Designing an antibody against a Geoalkalibacter HPt domain

The target is an HPt domain-containing protein from Geoalkalibacter: MSSNTLPPPVDLTDLIEDLGSQKSVISSLIEQFNIDCPRYVRTLNEAICQKDGAKIEKTAHSMKSLLGIFQALQAYALAEEVEQRGRENKFEGIDALAVELNQEVERVQTYLARF

The starting antibody Fv, numbered sequentially along each chain, is: VH: EVQLVQSGAEVKKPGASVKVSCKASGYTVTKYSIYWVRQAPGQGLEWIGEIDFEDGETNFNEKFKSRATLTVDTSTSTAYLELSSLRSEDTAVYYCARSGLEIYWGQGTLVTVSS VL: DIQMTQSPSSLSASVGDRVTITCKASQNIYFLLAWFQQKPGKAPKGLIYSASKLASGVPSRFSGSGSGTDFTLTISSLQPEDFATYYCQQIFKLPLTFGQGTKVEIK

Computed backbone of the complex, before any changes:
Amino acid sequence: MSSNTLPPPVDLTDLIEDLGSQKSVISSLIEQFNIDCPRYVRTLNEAICQKDGAKIEKTAHSMKSLLGIFQALQAYALAEEVEQRGRENKFEGIDALAVELNQEVERVQTYLARF
Amino acid sequence: EVQLVQSGAEVKKPGASVKVSCKASGYTVTKYSIYWVRQAPGQGLEWIGEIDFEDGETNFNEKFKSRATLTVDTSTSTAYLELSSLRSEDTAVYYCARSGLEIYWGQGTLVTVSS
Amino acid sequence: DIQMTQSPSSLSASVGDRVTITCKASQNIYFLLAWFQQKPGKAPKGLIYSASKLASGVPSRFSGSGSGTDFTLTISSLQPEDFATYYCQQIFKLPLTFGQGTKVEIK
Repeated sequence: MSSNTLPPPVDLTDLIEDLGSQKSVISSLIEQFNIDCPRYVRTLNEAICQKDGAKIEKTAHSMKSLLGIFQALQAYALAEEVEQRGRENKFEGIDALAVELNQEVERVQTYLARF
Repeated sequence: EVQLVQSGAEVKKPGASVKVSCKASGYTVTKYSIYWVRQAPGQGLEWIGEIDFEDGETNFNEKFKSRATLTVDTSTSTAYLELSSLRSEDTAVYYCARSGLEIYWGQGTLVTVSS
Repeated sequence: DIQMTQSPSSLSASVGDRVTITCKASQNIYFLLAWFQQKPGKAPKGLIYSASKLASGVPSRFSGSGSGTDFTLTISSLQPEDFATYYCQQIFKLPLTFGQGTKVEIK
């Protein structure tokens, strides 16, 4: 429904070109994403509860690394906003951003499952 | 337990060829590539090329492409490196490694090229 | 080709010291970096994968950090068995390339 009007959550073109025939590296990256990103979302939510700006920034930065390699631009942009707010200790509305980020991470996971 | 067991040391004359084997066990071999690295005495590590165990597709460092041949035998779970037209500067320890994010190494095979 | 530059080329340290080795990539490799330990006459042994993840069976005194182009291997309290040569490797782009190595010697 709403996913039919959204751009794809990832762009694998550059990853496939750069890694070439390293299929086991691509598969391992997807597995690492599926393990690490849900954990980062939980850590992020805890840090938001505690208003720990440094931990918010660090966790969002780690998420950007994983999202960046898949060119997950929508999730990356949300993680970047959360990172910036953590850096500046600006917590107003950050829980709503974290919900959006988690939703985009789930879209990425669903898309990568077909790969 | 992932294991890569290589064939024994070789002594060759210039102009000859050498074929090194790497027998893989402890994992599903068709899910990963094997790559080859060499290390000349007192020198660093140099990547030679890789081969996909499933379809036999190869990628080479251009330095070795004209002289190196990579093959696999899925029935014995064994990868092979053949290096032709040997020169004295090809004297090195040759390693196989399993690709992926976490890399496992064979014990190495010393190839000595001397007149 | 992606050039991997390690610093320092060698260092001398005492048991118990904190040791830091750096690796710089000539272009963004994200977190696709591995660290290996190699002792004389032995094969390389994996220490760190994905820049910061501890490989199976590796003591927790080893840690890795960094992303993009700048990476660090840290040994928090050097042990006698840690005297070896350490290499970084990028696995982002073919041909795969290694740093030139860092030799850690006992003082």

All structures and binding effects described here come from computation, not from measurement.

What does light L32→V do in CDR-L1? The mutant is predicted to bind better and becomes the baseline. Leucine packed against target L29 and I69, which valine only grazes. However, light I91 now packs on target V25, and light F92 moves from target D18 to I69. The smaller side chain may let its neighbors settle onto this hydrophobic patch.

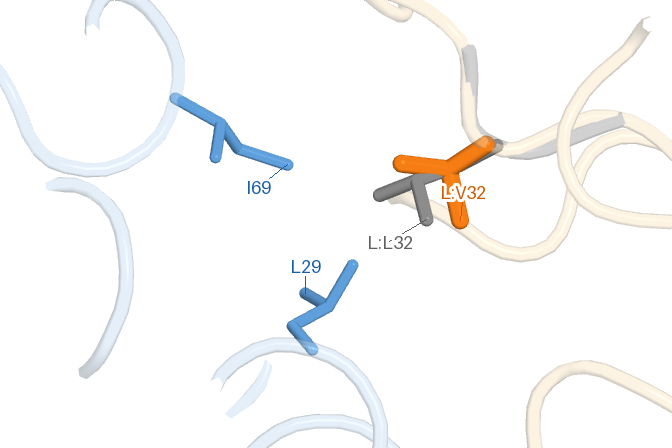
Light L32→V beside target L29 and I69, with the old side chain gray, the new one orange and the target's residues blue. Each close-up shows one of several predicted models, with close polar atoms joined by dashes; a bond that most other predictions lack is treated as absent in the text.

How does light L94→N fare in CDR-L3? It comes out behind in the prediction, so leucine stays. Leucine brushed target D18 and Q22, whereas asparagine hydrogen-bonds to Q22 and makes a backbone-to-backbone bond with D18. These bonds may not repay the cost of taking a polar amide out of water.

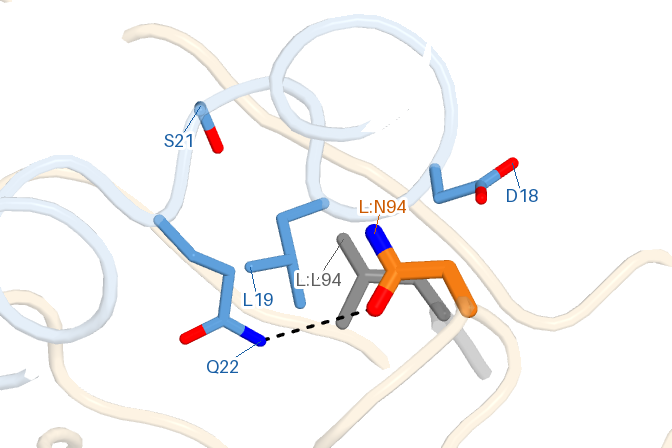
Light L94→N with target D18, L19, S21 and Q22.

What about light F31→I together with light F92→L? The pair outperforms the baseline in silico, and both mutations are carried forward. Light F31 lay across target L29, S65, L66 and I69, while isoleucine keeps only I69. Light L92 gives up I69 and sits loosely by target L15, D18 and L19. Meanwhile, light V32 packs on target I69 and heavy S33 gains a hydrogen bond to target S21. Removing two rings may ease crowding, though neither mutation can be credited alone.

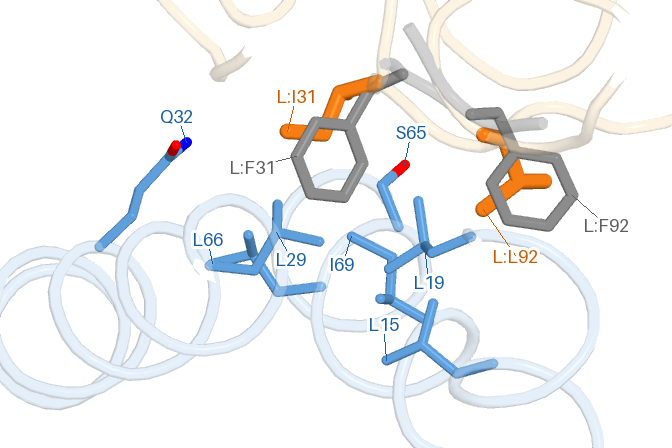
Light F31→I and F92→L with target L15, L19, L29, S65, L66 and I69.

What happens with light Y30→R in CDR-L1? This mutant is predicted to bind worse. Tyrosine packed on target G68 and I69 and hydrogen-bonded to Q71 and the G68 backbone. Arginine instead packs on target L15, forms a salt bridge with D18 and bonds to the I69 backbone. Heavy S33 and E50 also lose bonds to target S21. The new charge pair apparently cannot make up for these losses.

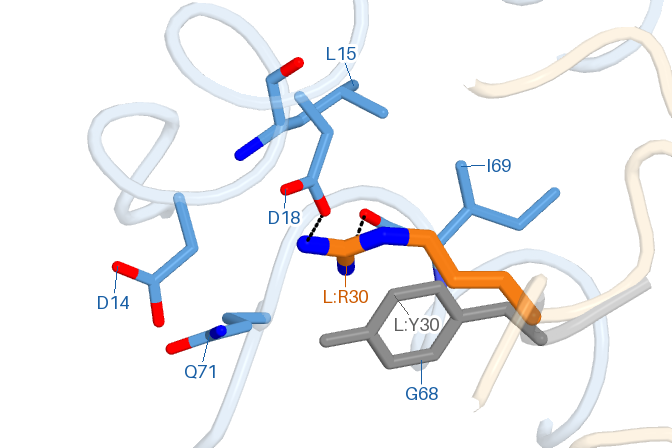
Light Y30→R with target L15, D18, G68, I69 and Q71, the old binder laid onto the new pose.

How do light K93→H and light L96→N affect CDR-L3? Predicted binding is about the same, and the baseline stands. Histidine keeps lysine's packing on target D18 and adds a hydrogen bond, while asparagine replaces leucine's packing on target Q22 with another. Such bonds may merely replace those these polar groups would make with water.

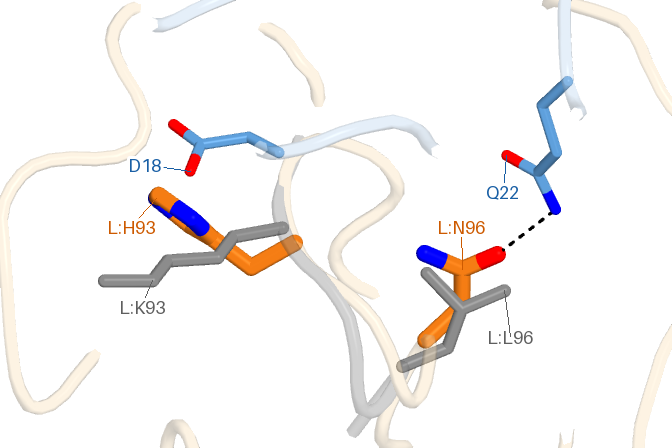
Light K93→H and L96→N with target D18 and Q22.

What comes of heavy Y35→S with heavy G100→S? The mutant draws level in the prediction and is not kept. Heavy position 35, in CDR-H1, loses its faint touch on target Q22, and position 100, in CDR-H3, still only skims target S24 and V25. Neither original residue had much contact to lose.

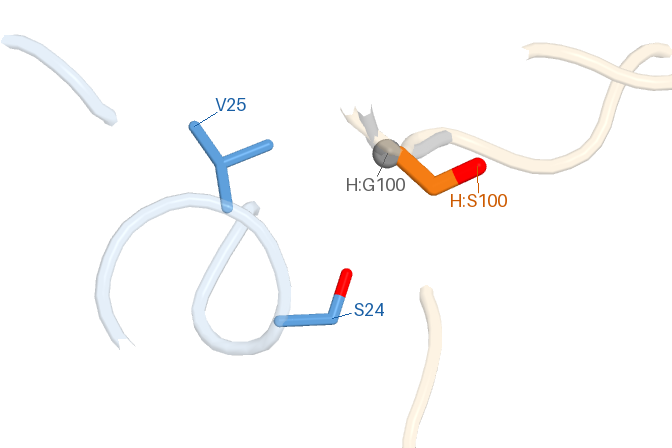
Heavy G100→S beside target S24 and V25.

What does heavy L101→P do alongside light L92→A? The mutant falls far behind in the prediction. Heavy L101 packed on target S28 and L29, but proline reaches only S28. Light A92 gains a backbone hydrogen bond to target Q22, yet the pose shifts, heavy Y32 leaves target S24 and heavy S33 loses its bonds to target S21. Reduced hydrophobic cover and a constrained CDR-H3 backbone are plausible causes, though the alanine may contribute.

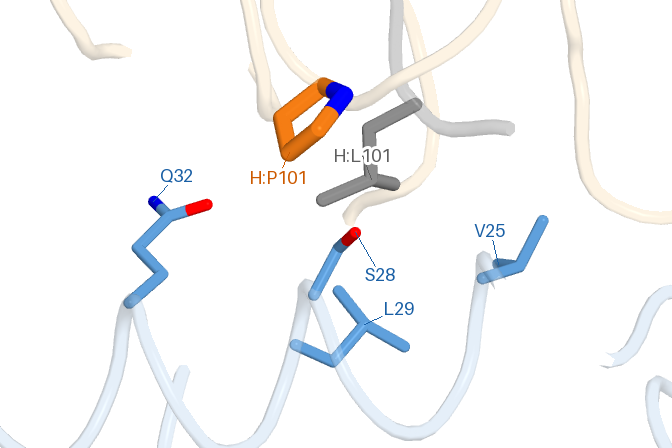
Heavy L101→P with target V25, S28, L29 and Q32.

How does heavy N59→S fare with light Y30→Q? The pair underperforms in silico. Heavy position 59, in CDR-H2, remains barely in reach of target G20 and S21. Light Q30 still packs on target G68 and I69 but lacks tyrosine's hydrogen bonds to Q71 and the G68 backbone. As with arginine, losing those bonds may be the cost, although the serine's share is unknown.

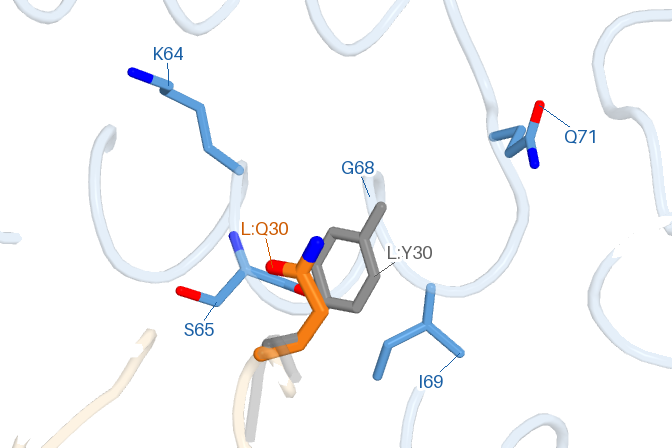
Light Y30→Q with target G68, I69 and Q71.

What about heavy K31→L with light I91→L? This combination is predicted to bind worse. Heavy position 31 only grazes target S24 either way. Light L91 stays loosely against target L19 and V25 and loses isoleucine's slight touch on Q22. Such small contact changes do not explain the result.

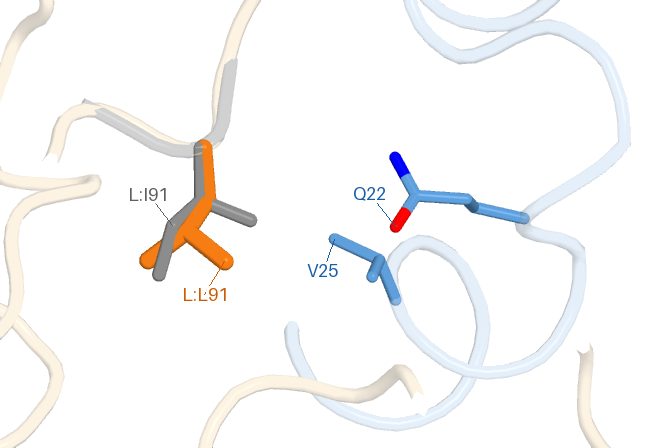
Light I91→L beside target Q22 and V25.

What happens with light K53→F and light L94→I? The mutant is predicted to bind far worse. In CDR-L2, lysine packed on target Q32 and formed a salt bridge with D36, despite the like charge of R39 nearby. Phenylalanine packs on target D36, Y40 and L66, but offers the acid no countercharge. In this baseline, light L94 packs on target L19 and shares a backbone hydrogen bond with D18, and isoleucine trades both for packing on Q22. Either loss could matter.

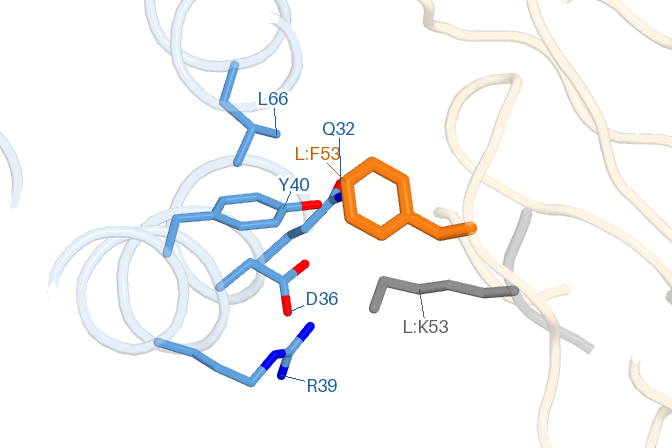
Light K53→F with target Q32, D36, R39, Y40 and L66.

How do heavy N59→G and light I91→V compare with the baseline? They come out behind in the prediction. Glycine gives up a weak touch on target G20 and S21, while valine skims target L19, Q22 and V25 just as isoleucine did. The contacts offer little explanation.

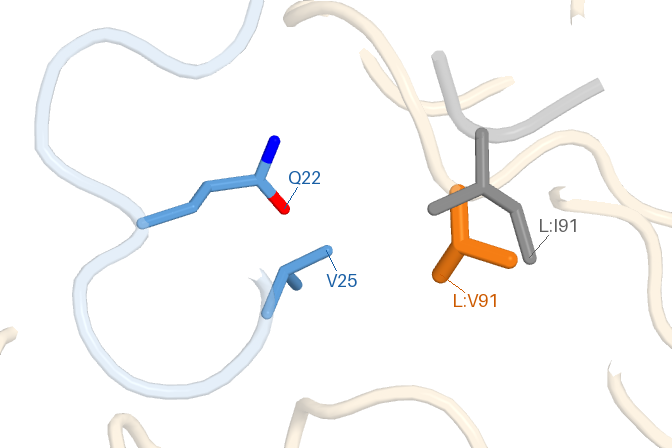
Light I91→V beside target Q22 and V25.

What comes of heavy S99→D with light I91→F? The two roughly match the baseline in silico and are not adopted. In CDR-H3, aspartate keeps serine's packing on target Q22 and adds a hydrogen bond to S24. Phenylalanine packs on target V25 and bonds to Q22 through its backbone. There seems to be room for the ring, but the added contacts bring no net predicted gain.

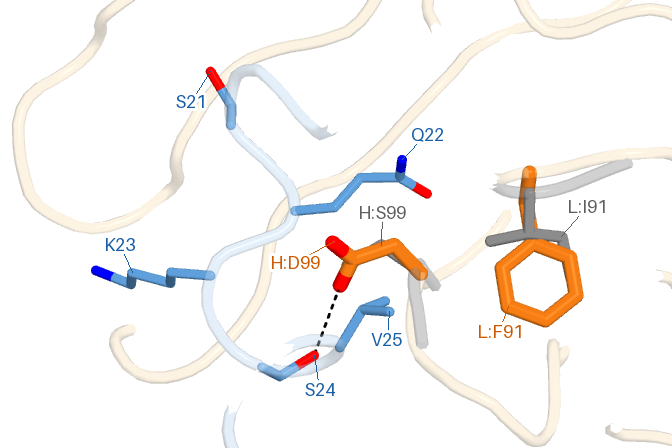
Heavy S99→D and light I91→F with target Q22, S24 and V25.

What does heavy S99→G do in combination with light Y30→R? The mutant underperforms in silico. Glycine loses the packing on target Q22 and barely reaches S24. Arginine again turns toward target L15 and D18, and heavy S33 and E50 again lose bonds to target S21. Since light Y30→R came out behind on its own, it could account for this result.

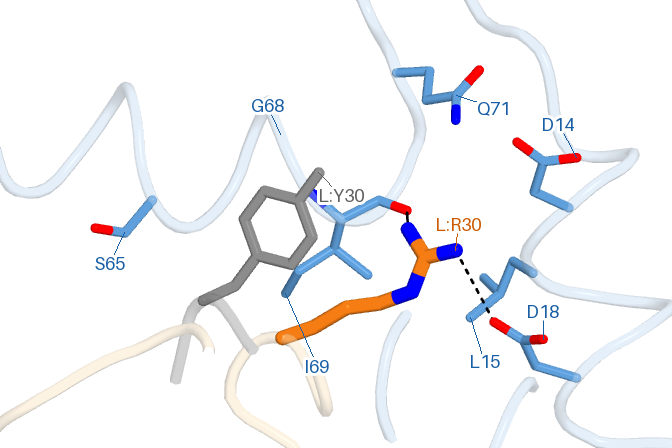
Light Y30→R with target L15, D18, G68, I69 and Q71.

What about heavy S99→T with light K93→H? Predicted binding is far worse. Threonine swaps packing on target Q22 for a hydrogen bond to S24, and histidine bonds to target D18 as before. Heavy S33 and E50 each lose a bond to target S21. The histidine was tolerated in an earlier pair, so threonine's branched side chain may be the problem, but it is not tested alone.

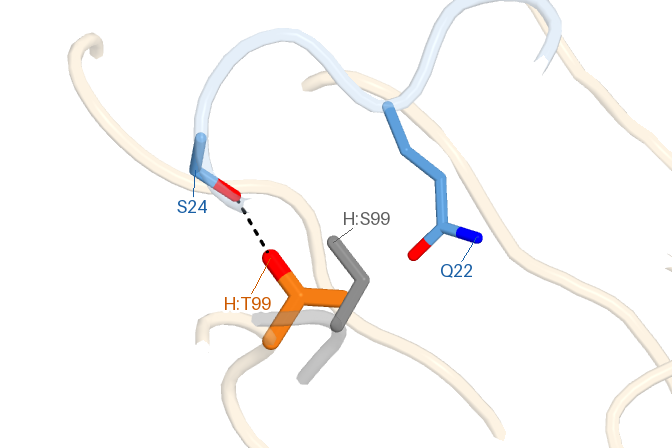
Heavy S99→T with target Q22 and S24.

How does light K53→Y fare with light L92→A? This mutant comes out far behind in the prediction. Tyrosine packs on target Q32 and D36 and hydrogen-bonds to D36, but the salt bridge is gone. Alanine makes only faint contact with target D18, L19 and Q22. The pose shifts, and heavy S33 and E50 lose bonds to target S21. Both mutants carrying light A92 shift, and both with a ring at light 53 fare badly, so either mutation may be responsible.

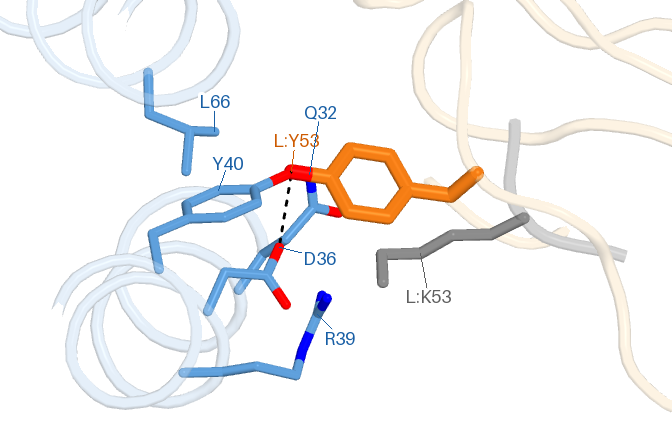
Light K53→Y with target Q32, D36, R39, Y40 and L66.

What happens with heavy Y35→N and heavy E57→T? The mutant is predicted to bind better, and both mutations are kept. Tyrosine only brushed target Q22, whereas asparagine hydrogen-bonds to it. Heavy E50 now also packs on and bonds to Q22, although it and heavy S33 each give up a bond to target S21. Heavy position 57 stays barely in contact with S21. Asparagine may complete a polar pocket for Q22 that the shorter serine could not, but the threonine's contribution cannot be separated.

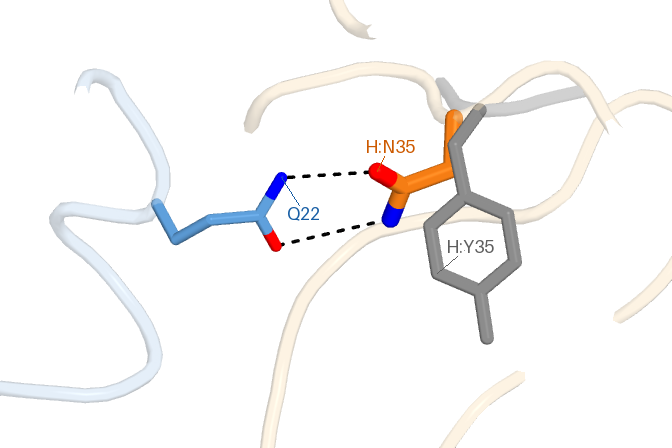
Heavy Y35→N beside target Q22.

The best design overall carries light F31→I, L32→V and F92→L with heavy Y35→N and E57→T. It is predicted to bind far better than the starting antibody, and its interface is modelled with confidence. Its sequence is: VH: EVQLVQSGAEVKKPGASVKVSCKASGYTVTKYSINWVRQAPGQGLEWIGEIDFEDGTTNFNEKFKSRATLTVDTSTSTAYLELSSLRSEDTAVYYCARSGLEIYWGQGTLVTVSS VL: DIQMTQSPSSLSASVGDRVTITCKASQNIYIVLAWFQQKPGKAPKGLIYSASKLASGVPSRFSGSGSGTDFTLTISSLQPEDFATYYCQQILKLPLTFGQGTKVEIK

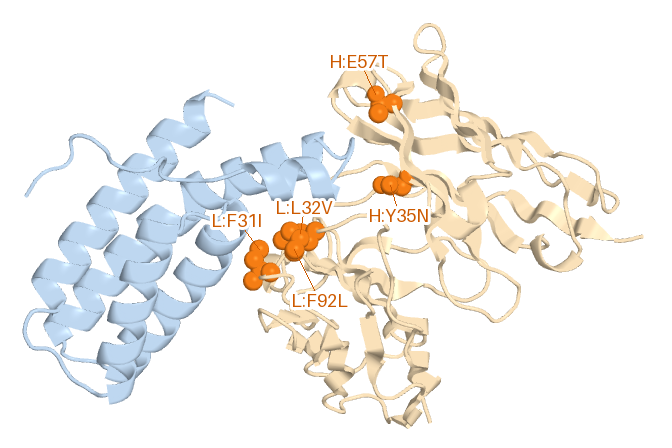
The final complex, with the target pale blue, the binder pale orange and the side chains that differ from the start as orange spheres.

Against this target, the predictions favor polar partners for the stretch from S21 to S24. Heavy S33 and E50 hold the S21 backbone, heavy N35 and E50 bond to Q22, acidic heavy D52 and E54 pair with K23, and heavy S99 and G100 bond to S24.

For the hydrophobic surface of target V25, L29, L66 and I69, they favor aliphatic side chains at light 31, 32 and 91 and heavy 101, with leucines at light 92 and 94 near target L19. Tyrosine at light 30 suits target G68 and I69, and lysine at light 53 supplies a positive charge for target D36.

The predictions disfavor arginine at light 30 and asparagine at light 94. On the weaker evidence of paired mutations, they also disfavor glutamine at light 30, rings at light 53, alanine at light 92, threonine at heavy 99 and proline at heavy 101. An added hydrogen bond or salt bridge is no guarantee of a predicted gain, especially when the heavy chain's hold on the target S21 backbone is lost in exchange.